The target was a DUF1311 domain-containing protein from Aliiroseovarius sp., possibly a single domain of the full protein. Its site was a largely helical surface, rich in charged side chains and bordered by a loop near the N-terminus.

Target sequence: MRIFLVVPFVFLTALPAHAQELVFSMRATDACIGDAAPGGEAACVGRSAEQCMIDSEGGGSNLGASLCYRKESEAWDARLNAWYREALREAREADADMEGMSFTPPSQEEALRRMQRAWIAFRDAKCEHVASLYQGGTGAGPASAECQMYETGVQAIYLRRLLNEEY

The starting minibinder, 79 residues long: SSERKLQIDIIQDDVSELLNKIFQKVFVEQDDDELRDEEEEQYDELYAKYKKYSAEGDLEKLEELFEEAKEVLAELNAQ

Here is the predicted structure of the unmutated complex.
């Protein structure tokens, strides 16, 4: 009778020790935006993720890069949601101001909601396509995270500009 | 510790992703004004917990919030 020793290969230390301390702030992106000419702010998206990769031990690895992109993406998500909620309130007020008029203009709220739904679907599809180009390779994660960050940042900037402009 | 801080970073990312999906269901997709008001308050409570537990560095509370947000999202998706 042969005894088969199954030695579990435990890689408890396989977690990247270099990514144990992630260093992130939006300062680099916000400084870039503050210096940008009007309409040039989209080029600043990703500056903080890049700085995070430089400042974090292991930040240049696939895991580290993904985490840094996701940190900036989360910051843009928070801004996008706050600015969308404000835009939604303004659209509702504009529509209410037009009640009882002799004509019925297109609803600003309906157009805003439709735009945002289409944008979410487009972003997710685009970033899924970007990830697919890696055919399951380990670069797919960082590429998808970077795509999500960029698209979210650009949309947030659009909503911010919308709130600052009069029509 | 560095390991605990990394775990907090990861769970914050996971919770934030769920909260963003809840936001989309509530503020982008919900058309019913009465349901929207109730759901907006629910979102605000979840987000306030996220901010509080993140500021405290409370990994265990963030893990609980992750499970709570999963349940809320599942209920919204079932509508």

The binder laid its first helix across this site, with further contacts from the following loop and second helix. Each design was made from the best so far, the incumbent, and compared with it. All structures and effects on binding described here were computed, not measured in a laboratory.

## Design 1: L6->Q

L6->Q came out about level with the starting design in the prediction. Binder L6, early in the first helix, had packed against target A19, whereas the more polar glutamine found no lasting partner. The pose shifted, and binder D9 lost its salt bridge to target K71 while binder R36 gained one to target E110. These changes may have offset each other. The starting design remained the incumbent.

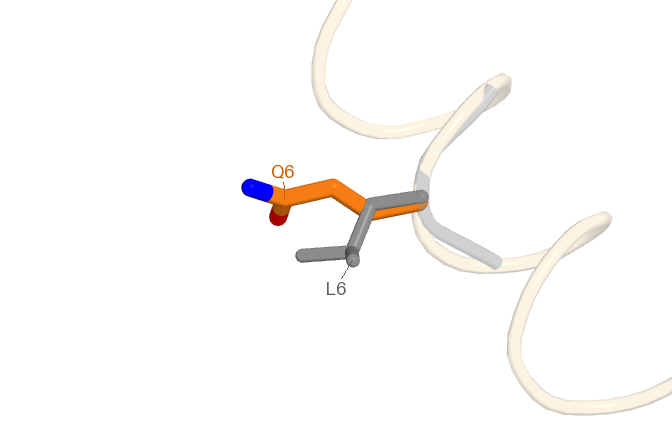
L6->Q with the old binder overlaid on the new pose, old side chain gray and new orange; target residues, blue in close-ups, are too distant to appear here. These views use one predicted model apiece and draw its polar contacts as dashes; some don't hold up in repeat predictions, and the text doesn't count them.

## Design 2: R36->E

With R36->E, the modelled interface improved. The binder's loop arginine had formed a salt bridge with target E109, but also lay close to the positive target residues R92 and R113. Glutamate made no steady contact, so relief of repulsion is a plausible explanation. Elsewhere, binder K5 paired with target E21, and binder D32 settled against target E109 despite their like charges. This design became the incumbent.

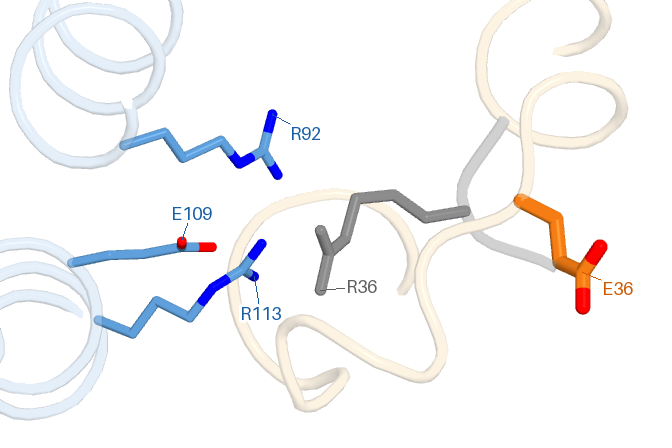
R36->E with target R92, E109 and R113.

## Design 3: D9->S

D9->S came out behind in the prediction and was dropped. In the first helix, binder D9 had packed on target L22, hydrogen-bonded to its backbone and formed a salt bridge with target K71. Serine hardly reached either residue, probably being too short and lacking the charge to attract the lysine.

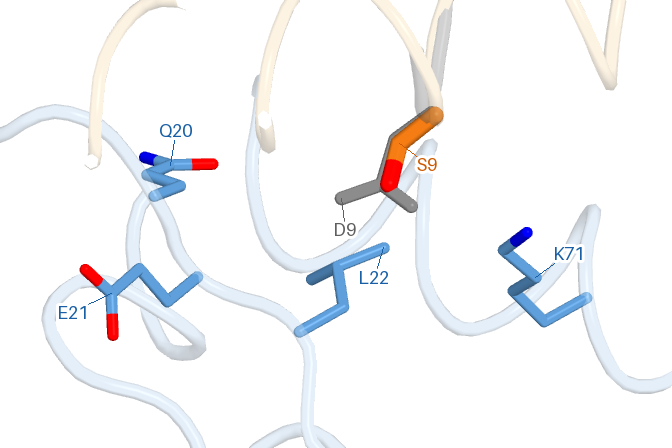
D9->S with target Q20, E21, L22 and K71.

## Design 4: S16->V

The modelled interface deteriorated with S16->V, so the incumbent stayed. Both side chains, midway along the first helix, packed on target E74, although binder D32 now lost touch with target E109. The local contacts did not explain the result; a branched, nonpolar group may simply suit a carboxylate neighbour less well than a hydroxyl does.

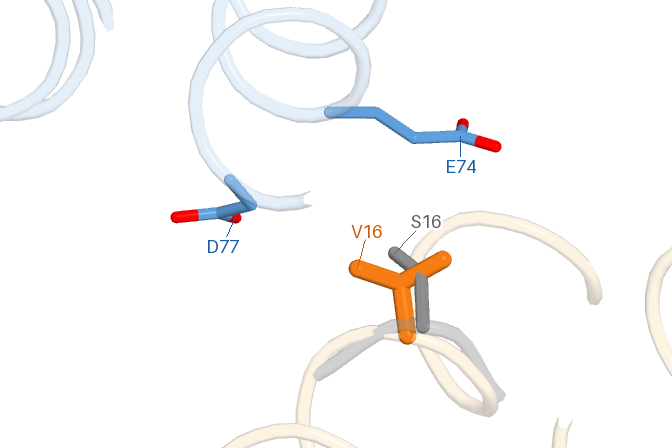
S16->V with target E74 and D77.

## Design 5: V28->A

V28->A fell far behind in the prediction and was discarded. Near the end of the first helix, binder V28 had packed against target Y84, Q116 and R117. Alanine kept the backbone hydrogen bond to R117 but packed only on Q116. Binder E29 moved against target R117, yet apparently could not replace the surface that valine's methyl groups had covered.

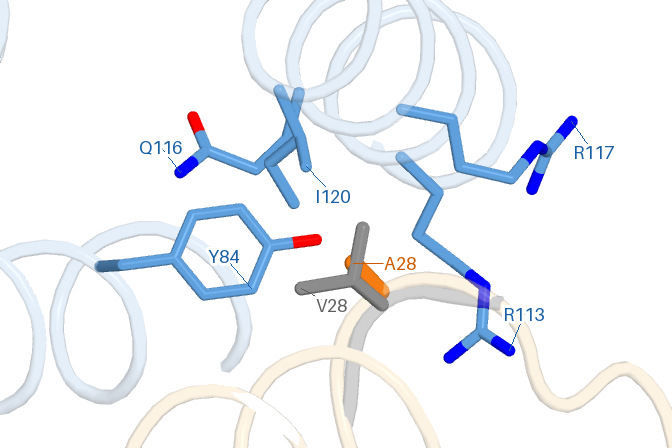
V28->A with target Y84, R113, Q116, R117 and I120.

## Design 6: E40->V/D44->Y

Under E40->V/D44->Y, the modelled interface deteriorated sharply, and neither edit was kept. Both acids, on the binder's second helix, had formed salt bridges with target R85. Valine merely grazed that arginine, while tyrosine packed on it and made a hydrogen bond. Neutral contacts seemed a poor substitute for charge pairing, though the cost could not be divided between the edits.

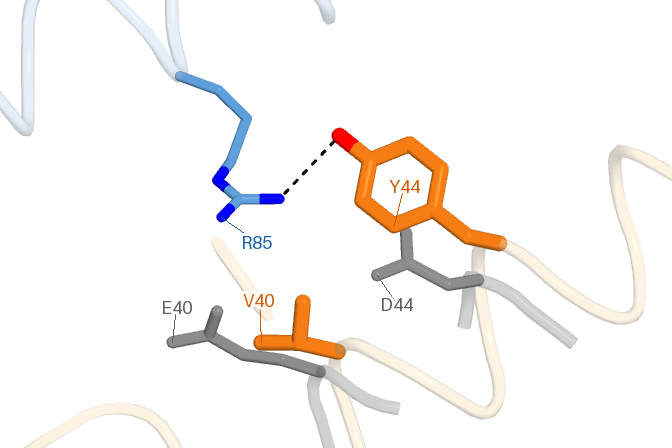
E40->V/D44->Y with target R85.

## Design 7: F23->Y

F23->Y came out far behind in the prediction, leaving the incumbent in place. Binder F23, in the first helix, had nestled against target N81, Y84 and R85. With tyrosine, the binder could not be placed reliably, so no new contacts could be read. The added hydroxyl may have been hard to accommodate in a spot suited to a nonpolar ring edge.

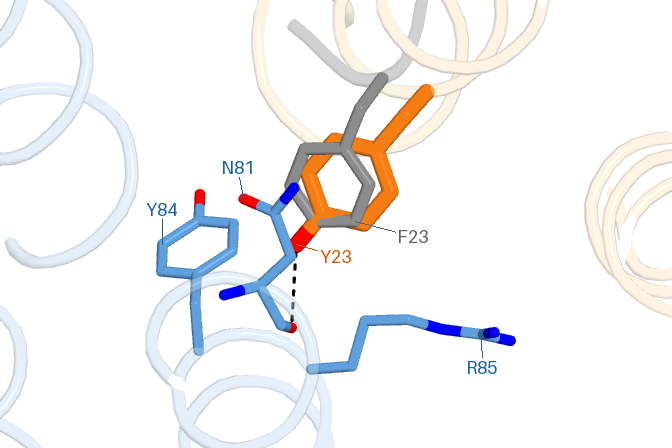
F23->Y with target N81, Y84 and R85.

## Design 8: Q12->E/Q24->E

Q12->E/Q24->E came out ahead in the prediction and became the incumbent. Both edits lay in the first helix. At binder position 12, a hydrogen bond to target K71 became a salt bridge. Binder E24 kept the packing on target I120 and added a salt bridge to target R123. Placing acids opposite basic residues with little change in shape probably outweighed the loss of binder N20's hydrogen bond to target D77, but neither edit was tested alone.

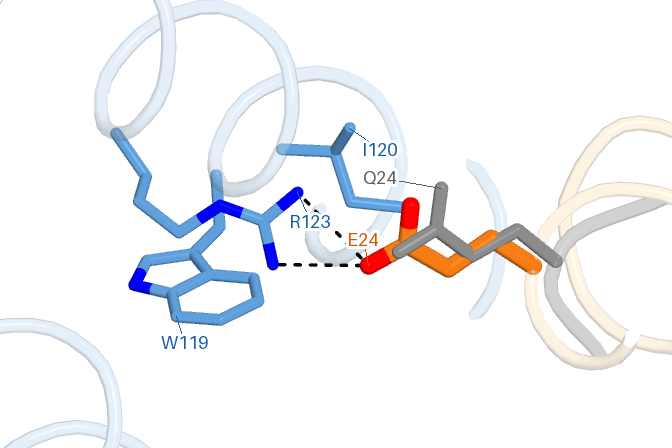
Q24->E with target W119, I120 and R123.

## Design 9: S2->N/E12->F

The modelled interface deteriorated badly with S2->N/E12->F, and the pair was rejected. At the binder's N-terminus, S2 had hydrogen-bonded to target Q20; asparagine packed on target A19 instead. Phenylalanine gave up the salt bridge to target K71 and scarcely touched it, and binder I10 left target L67. Either lost polar interaction could have mattered.

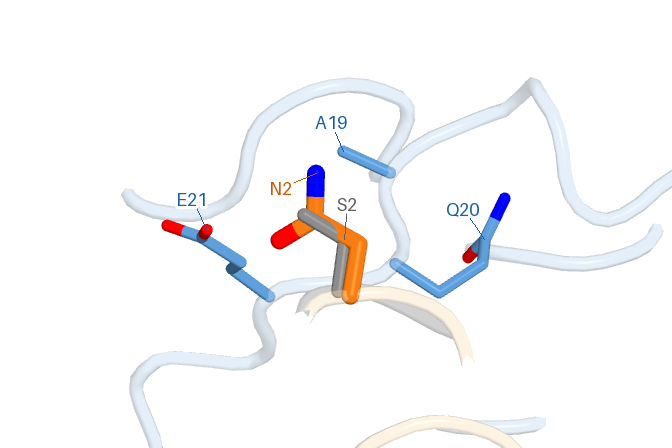
S2->N with target A19, Q20 and E21.

## Design 10: F23->Y/D31->E

F23->Y/D31->E finished far behind the incumbent in the prediction and was set aside. This time the tyrosine packed on target N81, Y84 and R85 and hydrogen-bonded to the N81 backbone. However, binder N20 lost its contacts with target D77 and N81, suggesting that fitting the hydroxyl disturbed the neighbourhood. In the loop, binder D31 had only brushed target R117, and glutamate held no contact. Tyrosine had already fared poorly alone, making it the likelier cause.

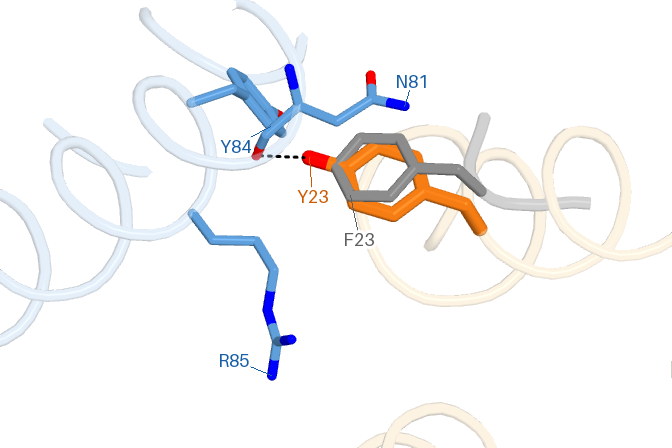
F23->Y with target N81, Y84 and R85.

## Design 11: D13->Q/E24->K

With D13->Q/E24->K, the modelled interface deteriorated greatly, and the incumbent stood. In the first helix, binder Q13 still packed on target R70 but traded the salt bridge for a hydrogen bond to the backbone of target L67. Binder K24 stayed on target I120 but lost the bridge to target R123, which a lysine would be expected to repel. Binder I10 and V28 also lost some packing, so no single cause could be assigned.

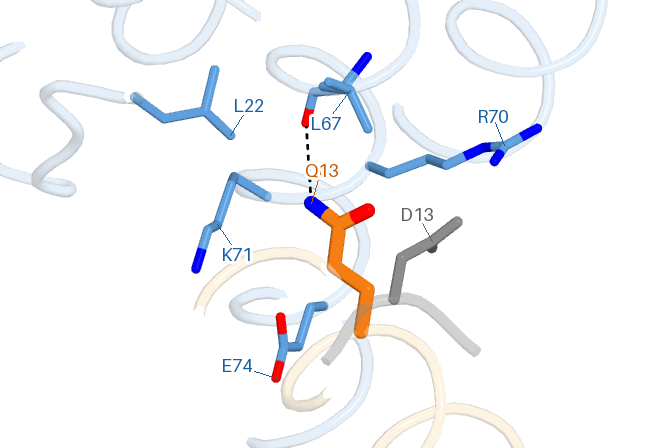
D13->Q with target L22, L67, R70, K71 and E74.

## Design 12: L6->M/E12->P

L6->M/E12->P came out behind in the prediction and was not carried forward. Binder L6 had packed on target A19 and L63, and binder E12 had paired with target K71; neither replacement held a contact. The salt bridges rearranged, with binder D13 switching to target K71 and binder D14 and E17 taking up target R70. Proline, which lacks a backbone amide hydrogen, may have distorted the first helix.

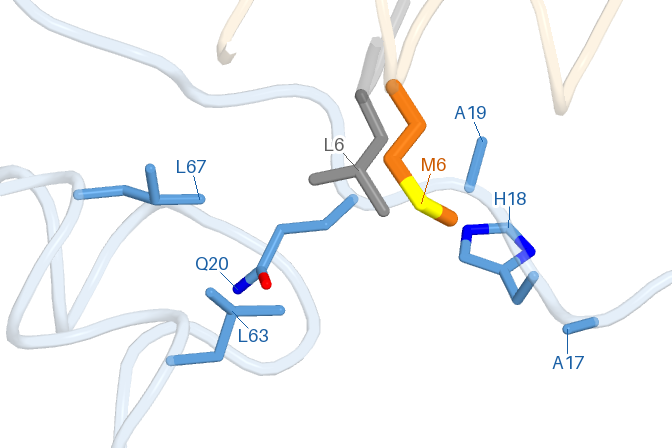
L6->M with target residues including A19, Q20, L63 and L67.

## Design 13: D13->Q/F23->Q

D13->Q/F23->Q trailed by a wide margin in the prediction and was abandoned. Binder Q13 again exchanged the salt bridge to target R70 for a hydrogen bond to the target L67 backbone. Binder Q23 touched only target N81, giving up Y84 and R85, and binder E40 lost its bridge to R85. A flexible amide probably could not replace the ring's broad surface, although its effect was not isolated.

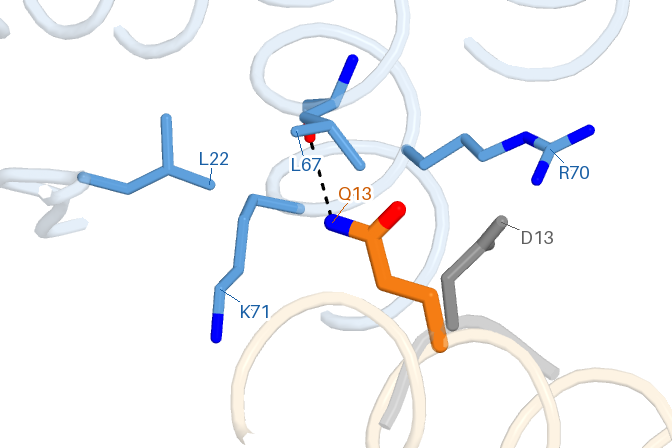
D13->Q with target L22, L67, R70 and K71.

## Design 14: E29->N

The modelled interface deteriorated with E29->N, so the glutamate was retained. At the end of the binder's first helix, both side chains only skimmed target R117, leaving the result unexplained by contacts. Weaker long-range attraction or asparagine's lower helix propensity might have contributed.

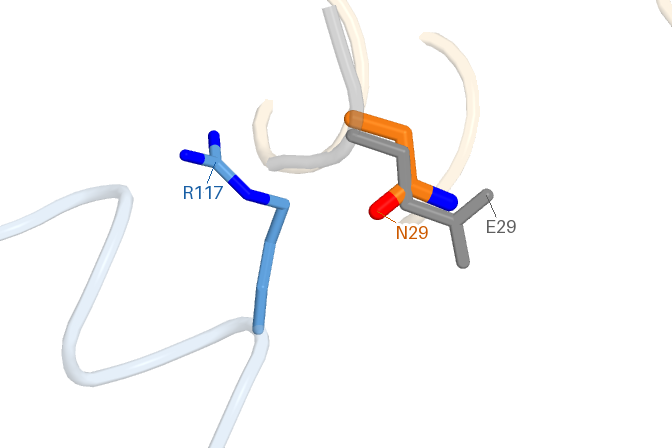
E29->N with target R117.

## Design 15: E24->H/D44->L

E24->H/D44->L came out far behind in the prediction, and the incumbent was unchanged. Binder H24 still packed on target I120, and binder L44 lay against target R85, but the salt bridges to target R123 and R85 were gone. Binder I10 and V28 also slipped off target L67 and I120, respectively. Together, the edits suggested that packing did not make up for lost charge pairing.

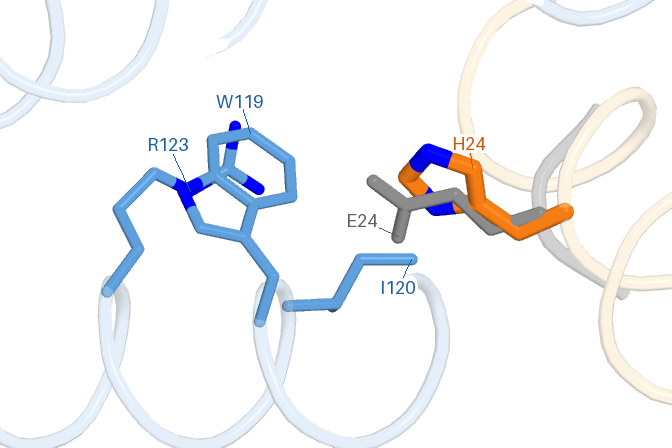
E24->H with target W119, I120 and R123.

## Design 16: V28->S/D44->E

V28->S/D44->E made the modelled interface deteriorate markedly and was discarded. Binder E44 preserved the salt bridge to target R85. Serine at binder position 28 kept target Y84 and Q116, but lost the packing on R117 and I120 and the backbone hydrogen bond to R117. Contacts farther up the first helix also rearranged. Given the earlier alanine result, shrinking the valine seemed the likelier cause.

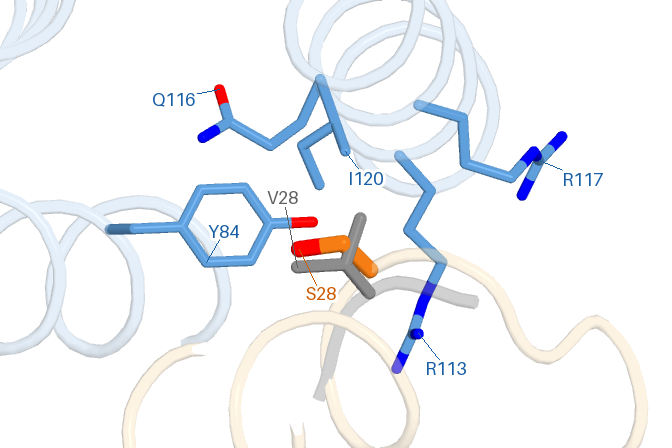
V28->S with target Y84, R113, Q116, R117 and I120.

## Design 17: D13->S/E17->M

D13->S/E17->M came out ahead in the prediction and became the incumbent. Binder S13 gave up the salt bridge to target R70 but stayed packed against it. One helical turn away, binder E17 had lacked a steady partner, whereas methionine also packed on R70. Arginine has a sizeable nonpolar stem, and a small serine may have left room for methionine to cover it. Binder D32 also gained a salt bridge to target R92. The credit belonged to the pair.

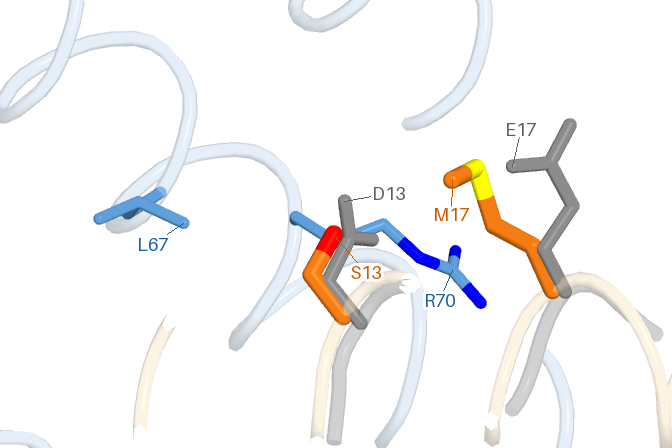
D13->S/E17->M with target L67 and R70.

## Design 18: F23->W

With F23->W, the modelled interface was essentially unchanged in quality, and the incumbent was kept. Tryptophan packed on target N81, Y84 and R85, as phenylalanine had. Elsewhere, gains such as a salt bridge from binder K21 to target D124 accompanied losses such as that from binder D9 to target K71. Since a larger ring was tolerated, tyrosine's difficulty probably lay in its hydroxyl rather than its size.

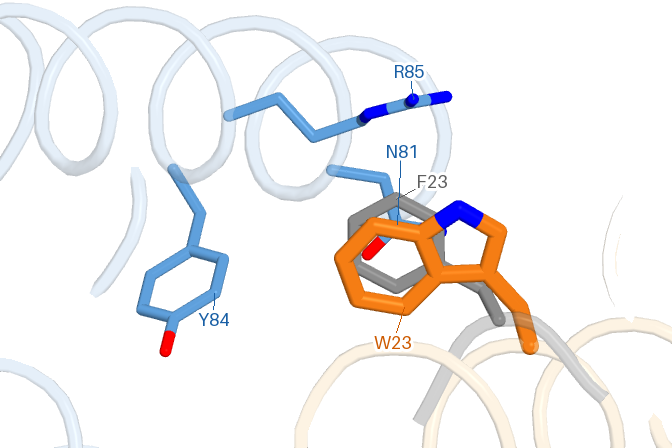
F23->W with target N81, Y84 and R85.

## The final binder

Design 17 was the best overall, carrying Q12->E/D13->S/E17->M/Q24->E/R36->E. Its interface was confidently modelled, and it came out far ahead of the start in the prediction.

Final sequence: SSERKLQIDIIESDVSMLLNKIFEKVFVEQDDDELEDEEEEQYDELYAKYKKYSAEGDLEKLEELFEEAKEVLAELNAQ

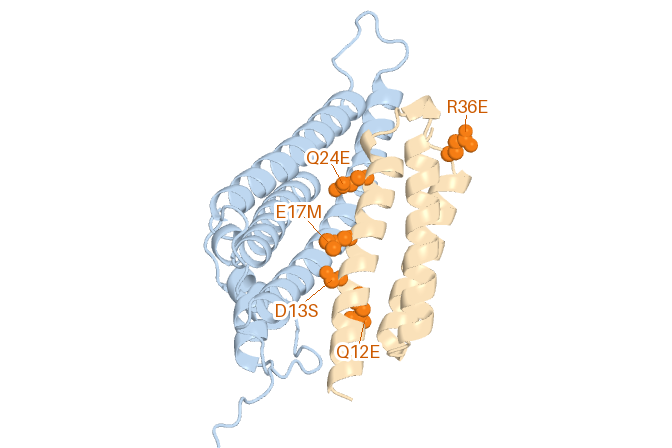
The final complex, with the target pale blue, the binder pale orange and side chains that differ from the start as orange spheres.

The predictions favored a nonpolar core flanked by well-placed acids. At the core, binder position 23 needed an aromatic side chain, phenylalanine or tryptophan, against target N81, Y84 and R85. Position 28 did best with valine, covering target Y84, Q116, R117 and I120.

Around that core, the preferred binder had D9 and E12 facing target K71, E24 facing target R123, and E40 and D44 facing target R85, although only D9 was tested by a lone edit. Target R70 did not require an acid, since binder S13 and M17 together served it better in the model. Serine was preferred to valine at binder position 16, and glutamate to asparagine at 29.

The predictions argued against tyrosine at binder position 23, smaller side chains at 28, and arginine at 36 near target R92 and R113. Paired edits also cautioned against proline within the first helix and against removing the acids opposite target K71, R85 and R123.